Side-chain replacements in a minibinder against a DUF1963 domain-containing protein

The target was a DUF1963 domain-containing protein from Pseudomonadota, modelled with this sequence: MYTRLLLTAEKPSPTDAYVGGGAFLPEHIPWPACAGGRAFFHLTAVPAHWFYPREVAEDFWFSIFIPVDVQRHTHLRQLRAVEGASEAVVLAYRRGAASRSRCMSDSLELGRIERVECLEPDDDENLDSKLDGVDAWLQSTLTWNGGRRRLMLYGADIDDILPSHKGILSDGMAYLFIPDQPDFALGGRAGAFFLQLG

The starting design was an 88-residue minibinder: SRRRRKYLKFLLRLVARPYNVYQYIANGGKFPPGVPPTDREFVLDTIENNGDSIDKVQEKKLGFSSQPTAEELLERYREILREYRRLQ

Folding the sequences together gives this model.
């Protein structure tokens, strides 16, 4: 048995995890940007209670931001794990009152992430997007000193949801690592996000 | 099944990438005009991770005990493609 993540183009409810769109990032927290000032793309928002089901408030969330370059796609290599890090930014935060986004078009392009319980056995050849479960590494095994791998996001699952960013993770697999304990400062970096290209 | 087809599709892409790496190296570290940015990023990622070879995990997934030649990759591609087509 495993928990599959089913990604659809349906509009998420306020409590759903989702891909794309904006983040309810409090205004005092800077939106992640490249050294040159170009704003990161908001890829995914997930309620923290997915990782800490009895330990955190419902308004405690994680968001994944990546340095997308729609013309050059250099982010595909920037998301590679190098010495335990990538250029992705994972922020933990309590939701603010308003959704923020890089731009209006990003705010309108989003989709729902649904947890689906699957009775089939899990294994390391199962390339579904999933919560926890058996690691399916496309390349060498990854570890992160801060915690464990909690999500797998298969790149092709995103393509039908974000048509302006089709191929945003290529046909790779992305891996979200989250601290084992929720004992980090909110409004800061908390986690790691890596892409393996298959 | 759905999961098996997904995995075979991954293997088909995985076979093609080392071939593209070999071609890039053979061309003196240059891409021909018109190569899509995503294909360039795959080749550069492979080289940065593994030099001129594929990842050992990927080598094993394709059924090789050592770095495959271009001909071995083409033969493997045909085998995987036949299985993929049989599943639909």
């Amino acid at each position: 048995m495993y928990t599959r993540l089913l990604l659809t183009a349906e509009k998420p409810s306020p409590t759903d995890a989702y891909v794309g769109g904006g983040a309810f990032l409090p205004e005092h927290i800077p939106w992640p940007a490249c050294a040159g000032g170009r704003a990161f793309f908001h890829l995914t928002a997930v309620p923290a209670h997915w990782f800490y089901p009895r330990e955190v408030a419902e308004d405690f969330w994680f968001s994944i931001f990546i340095p997308v370059d729609v013309q050059r796609h250099t982010h595909l290599r920037q998301l590679r794990a190098v010495e335990g890090a990538s250029e992705a930014v994972v922020l933990a935060y309590r939701r603010g009152a308003a959704s923020r986004s890089r731009c209006m078009s990003d705010s309108l392009e989003l989709g729902r992430i649904e947890r689906v319980e699957c009775l089939e056995p899990d294994d390391d050849e199962n390339l579904d997007s999933k919560l926890d479960g058996v690691d399916a590494w496309l390349q060498s095994t990854l570890t992160w000193n801060g915690g464990r791998r909690r999500l797998m996001l298969y790149g092709a699952d995103i393509d039908d949801i974000l048509p302006s960013h089709k191929g945003i993770l290529s046909d790779g697999m992305a891996y979200l690592f989250i601290p084992d304990q929720p004992d980090f400062a909110l409004g800061g970096r908390a986690g790691a996000f890596f892409l393996q290209l298959g | 099944s759905r999961r098996r087809r997904k995995y075979l599709k991954f293997l088909l892409r995985l076979v093609a990438r080392p071939y593209n790496v070999y071609q890039y190296i053979a061309n003196g570290g240059k891409f021909p005009p018109g190569v899509p940015p995503t294909d360039r990023e795959f080749v550069l990622d492979t080289i940065e991770n593994n030099g001129d070879s594929i990842d050992k995990v990927q080598e094993k997934k394709l059924g090789f005990s050592s770095q495959p030649t271009a001909e071995e990759l083409l033969e493997r591609y045909r085998e995987i493609l036949r299985e993929y087509r049989r599943l639909q």

All structures and binding outcomes described here were predicted, with no affinity measurements behind them.

The first variant combined E41R and L44A in the binder's second helix and left predicted binding about the same. E41 had formed a salt bridge with target R77 and lain against H73 and L76, whereas the arginine kept only H73. A44 lost the leucine's contact with R77. Binder D45 took up a salt bridge with R77, which may have compensated. The starting design remained the parent.

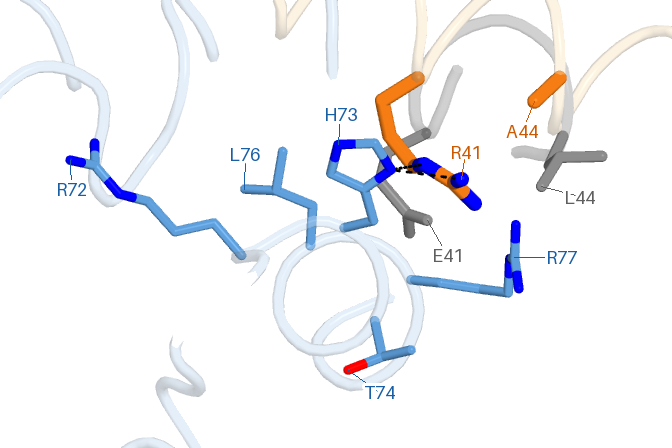
E41R and L44A beside target H73, L76 and R77, with old side chains in gray, new ones in orange and target residues in blue. Here and below, any dashes link polar atoms that lie close in one sampled model; the text goes by what most predictions agree on, which may be fewer bonds.

R17S with D55Q also had a neutral predicted effect. In the first helix, serine gave up the arginine's hydrogen bond to the backbone of target G198, while the loop replacement D55Q removed one to target S140. Binder R13 moved against G198, and neither lost bond appeared essential.

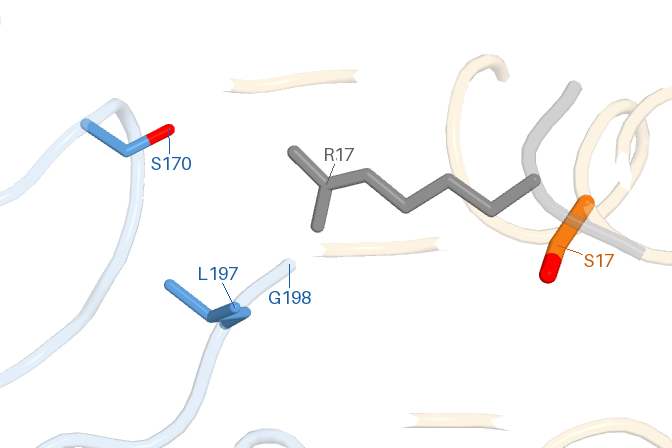
R17S near target S170, L197 and G198.

The pair Y7E and V57Y was predicted to weaken binding. Y7, in the first helix, had rested on target E125 and L127; glutamate removed that packing and set a negative charge beside E125. In the third helix, position 57 exchanged target Q139 for L138. Loss of the ring and charge repulsion were plausible causes, although neither replacement was tested alone.

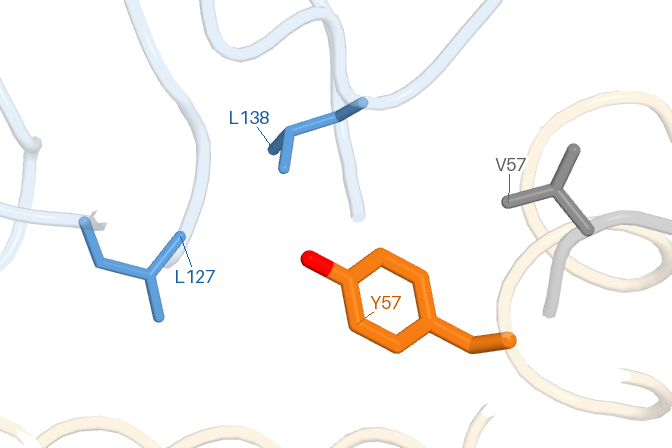
V57Y near target L127 and L138, with the parent superimposed on the variant's pose.

A variant carrying R13P and L14H in the first helix came out behind in the prediction. Proline still touched target D171 but lost the arginine's salt bridge and backbone hydrogen bond there. H14 lay more firmly against target G198 than leucine had and hydrogen-bonded to the L197 backbone. These gains may have been outweighed by proline's tendency to disrupt a helix.

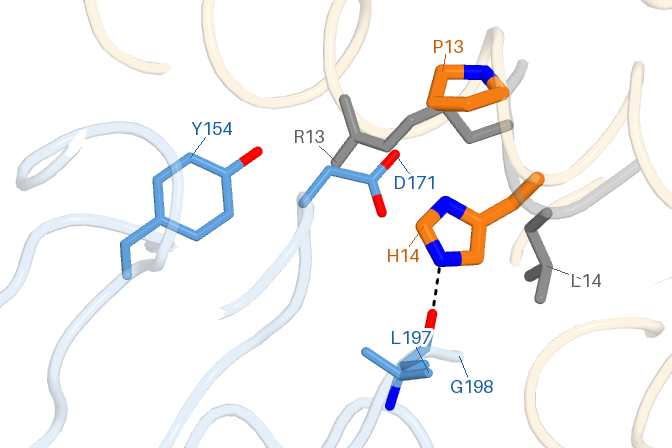
R13P and L14H with target Y154, D171, L197 and G198.

R2M together with R13D made little difference to expected affinity. Methionine lost a salt bridge to target D128, but also removed a positive charge from the vicinity of target R4. D13 faced target D171 with a like charge in place of a salt bridge. Tolerance of this reversal suggested that the preceding variant had suffered from something other than the missing charge.

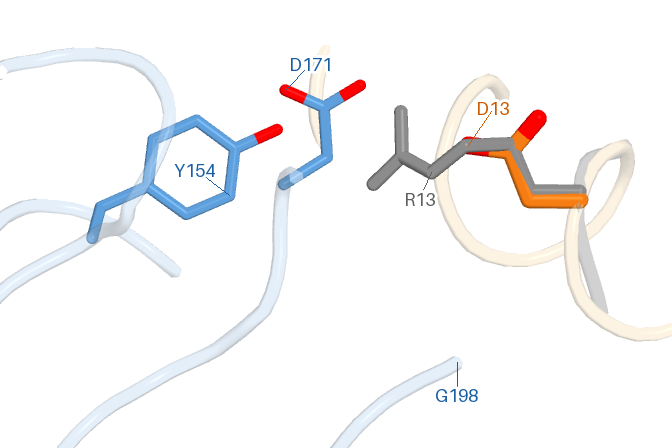
R13D beside target Y154, D171 and G198.

With D45W and N49R in the second helix, the prediction stayed level with the parent. Tryptophan gave up the salt bridge to target R80 but spread across R77, R80, Q196 and L197. Binder R49 lost the asparagine's hydrogen bond to R80 and only grazed target A81. Broader packing may have balanced the lost polar interactions.

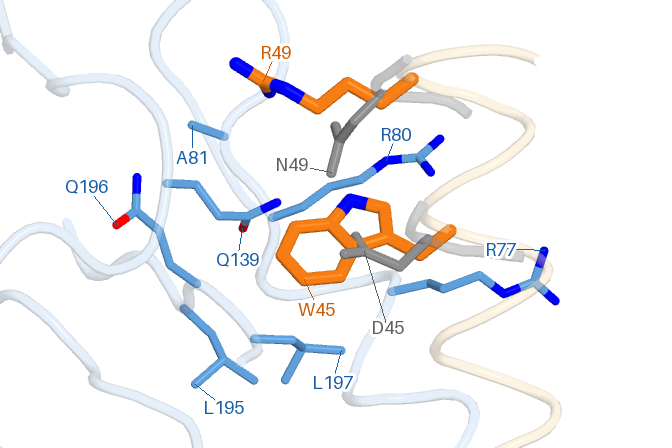
D45W and N49R among target R77, R80, A81, Q196 and L197.

The replacements R3I and T38S were predicted to strengthen binding. Near the start of the first helix, R3 had formed salt bridges with target E120 and D123 and hydrogen bonds with P121 and N126; isoleucine simply rested on N126. In the second helix, S38 lost contact with target L76. Binder D45 took over from E41 in pairing with target R77, and binder Q58 gained a hydrogen bond to the target's L197 backbone. The contacts did not clearly explain the improvement. This variant became the parent.

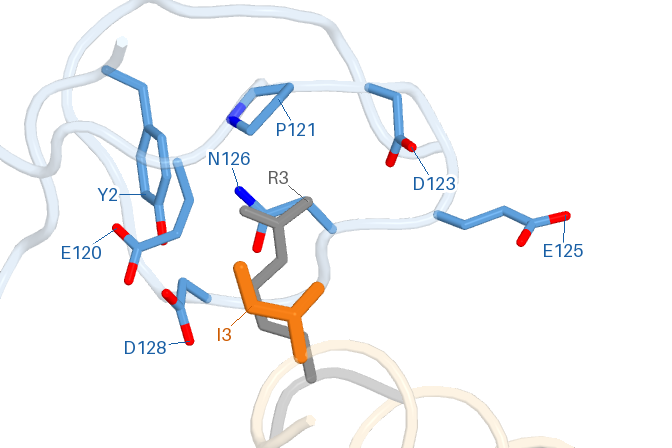
R3I near target E120, P121, D123 and N126.

For K6W with K61F, the predicted effect was strongly negative, and the binder could not be placed with confidence. In the parent's first helix, K6 had lain along target L127 and Y154 while pairing with D128 and D157. K61, in the third helix, had touched target L138 and hydrogen-bonded to the W137 backbone. Aromatic rings probably could not reproduce these polar interactions, though the two losses could not be separated.

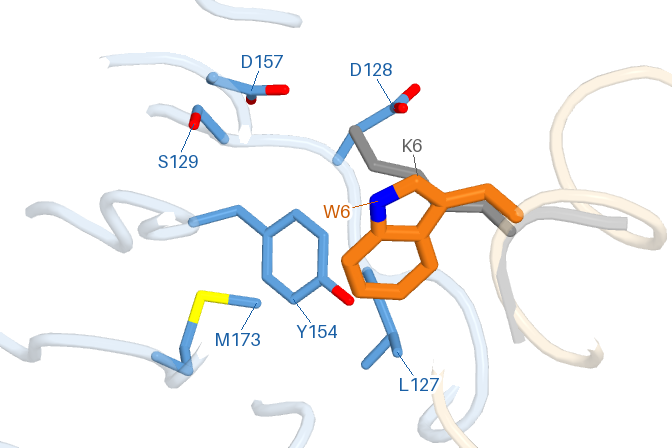
K6W superimposed on the parent's pose, near target L127, D128, Y154 and D157.

Combining D55N and Q58H produced no clear change in predicted binding. Loop position 55 remained at the fringe of target Q139. In the third helix, H58 kept the glutamine's hydrogen bond to the backbone of target L138, lost the one to L197, and leaned on G198 instead of Q139. The exchange appeared roughly even and was not retained.

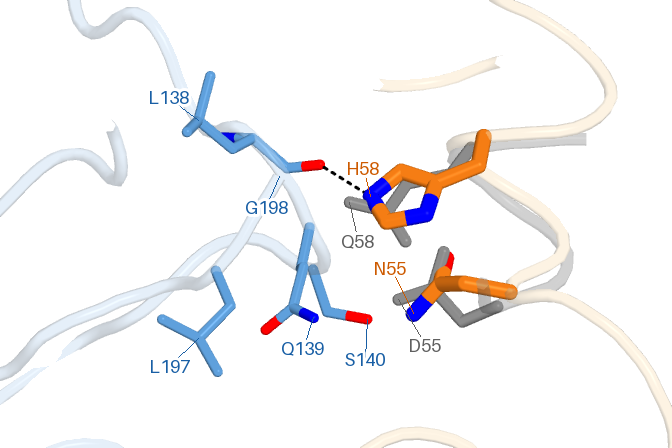
Q58H and D55N beside target L138, Q139, S140, L197 and G198.

I3R and V57A together came out about even with the parent in the prediction. The restored arginine regained polar contacts with target P121, D123 and N126, while alanine kept little of the valine's contact with target Q139 and S140. Either the effects cancelled or both were small, so isoleucine alone could not be credited with the earlier gain.

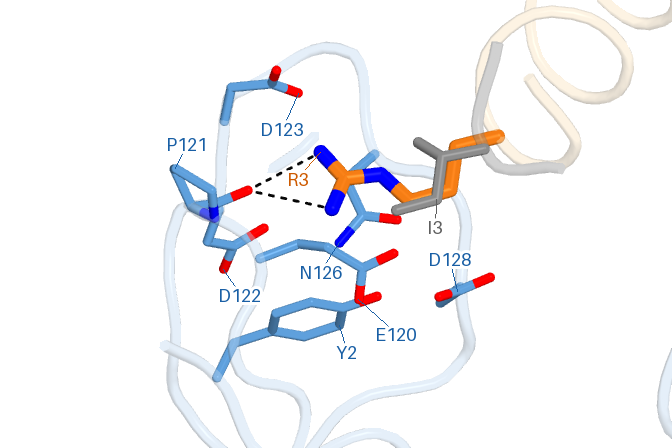
I3R with target P121, D123 and N126.

Y7K with D45Y was expected to reduce affinity greatly. Lysine formed a salt bridge with target E125 but lost the tyrosine's packing on E125 and L127. Y45 lay against target R77 and R80 in place of a salt bridge to R77. Since an aromatic residue had been tolerated at position 45, and both charged replacements of Y7 accompanied losses, removal of the Y7 ring seemed the likelier cause.

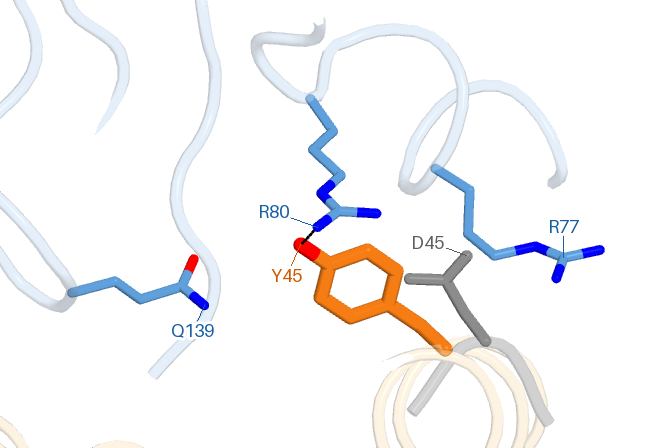
D45Y near target R77, R80 and Q139, with the parent superimposed on the variant's pose.

The variant with F10L and D45E fell far behind in the prediction and yielded no reliable binding geometry. F10 had projected from the first helix onto target L127, L138 and G198, a largely nonpolar patch that leucine may have filled poorly. Lengthening binder D45 could also have disturbed its salt bridge with target R77, although that position had accepted a much larger side chain.

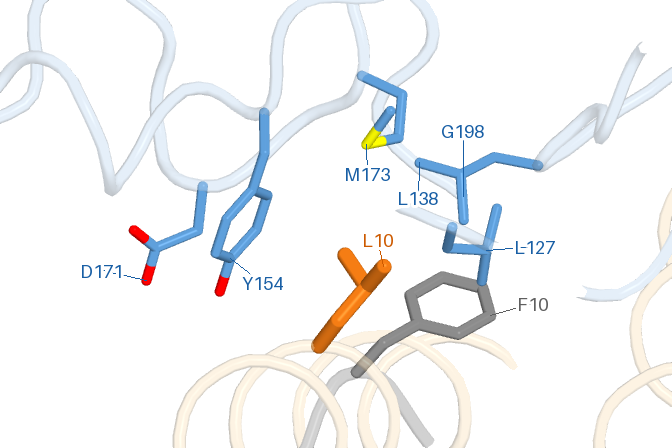
F10L among target L127, L138, Y154 and G198.

R2Y and F10M were predicted to weaken binding severely, again leaving the binder's placement uncertain. Tyrosine could not supply the R2 salt bridge to target D128, but that bridge had been lost with R2M at little apparent cost. Suspicion therefore fell on position 10, where flexible methionine, like leucine, may have been a poor substitute for a flat aromatic ring.

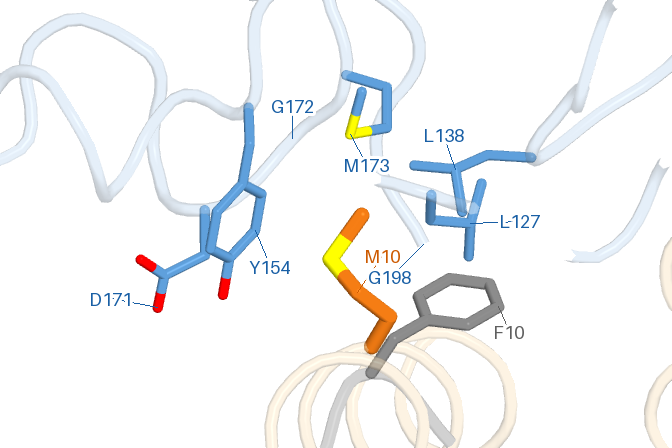
F10M among target L127, L138, Y154 and G198.

The predicted effect of R2E with E41G was negative. E2 lost the salt bridge to target D128 and made no lasting contact, while G41 removed a side chain that only brushed target R72 in this parent. These contacts explained little, as both positions had tolerated other residues. An acid near D128 may have been unfavorable, or glycine may have loosened the second helix.

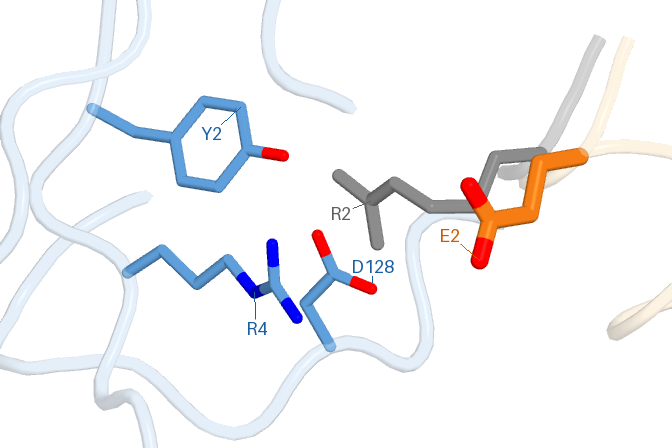
R2E near target Y2, R4 and D128.

Pairing R13E with F42E was expected to reduce affinity sharply, and no dependable model of the complex emerged. R13 had formed a salt bridge with target D171, and F42, in the second helix, had covered target L197. Because aspartate had been tolerated at position 13, placing a charge at the hydrophobic F42 site was the more probable cause.

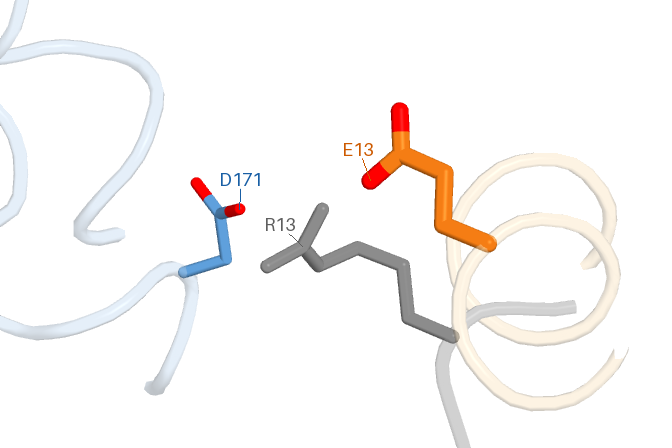
R13E superimposed on the parent's pose, beside target D171.

Q58H with E59L, both in the third helix, came out far ahead in the prediction and was retained. Like the glutamine, H58 hydrogen-bonded to the backbones of target L138 and L197 and lay against Q139. Position 59 made no lasting target contact before or after. Elsewhere, binder R2 gained a hydrogen bond to target Y2, F10 reached target Y154, and R17 paired with target D171. Q58H had been neutral alongside D55N, so E59L or the combination may have helped indirectly, perhaps by settling the helices; the local contacts did not explain the gain.

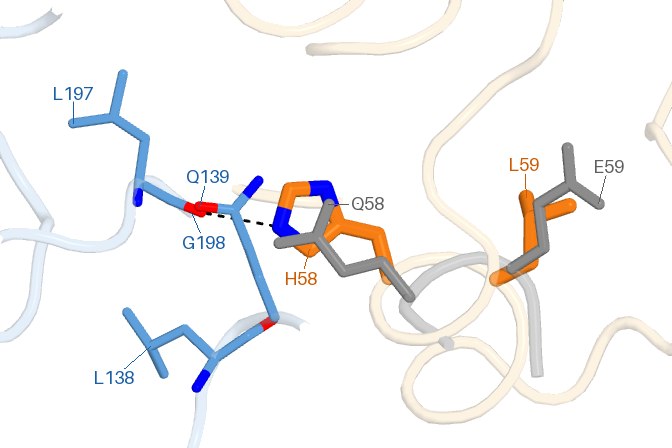
Q58H and E59L with target L138, Q139, L197 and G198.

This variant, carrying R3I, T38S, Q58H and E59L, was the best overall. Its interface was modelled with confidence, and it was predicted to bind far better than the starting design. Its sequence was: SRIRRKYLKFLLRLVARPYNVYQYIANGGKFPPGVPPSDREFVLDTIENNGDSIDKVHLKKLGFSSQPTAEELLERYREILREYRRLQ

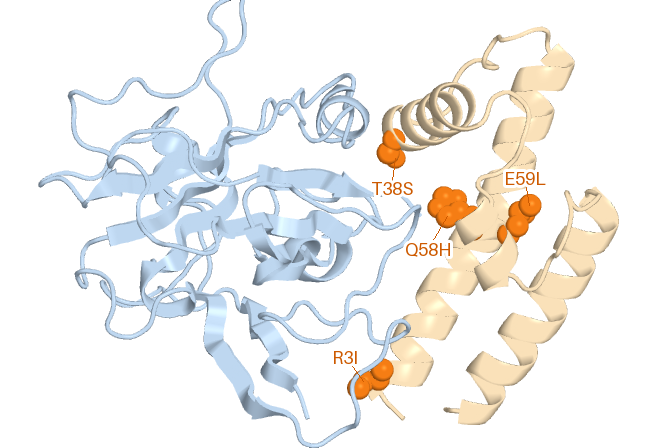
The final complex, with the target in pale blue, the binder in pale orange and side chains that differ from the start as orange spheres.

Taken together, the predictions favored a binder with aromatic anchors: Y7 against target E125 and L127, F10 on target L127, L138, Y154 and G198, and F42 against target L197. Around these, they favored lysine at position 6 to meet target D128 and D157, and hydrogen-bonding side chains at 58 and 61 to meet the target backbone at W137, L138 and L197. In the best design, binder E41, D45 and E48 complemented target R77 and R80, although the pairings at 41 and 45 appeared replaceable. I3 with S38, and H58 with L59, were favored as pairs.

Binder positions 3, 17, 44, 49 and 55 appeared tolerant, and additional salt bridges were no guarantee of better predicted binding. With the caution that every replacement was tested alongside another, the predictions argued against charges at 7 or 42, nonaromatic substitutes at 10, aromatic rings in place of both K6 and K61, and proline or glycine within the contacting helices.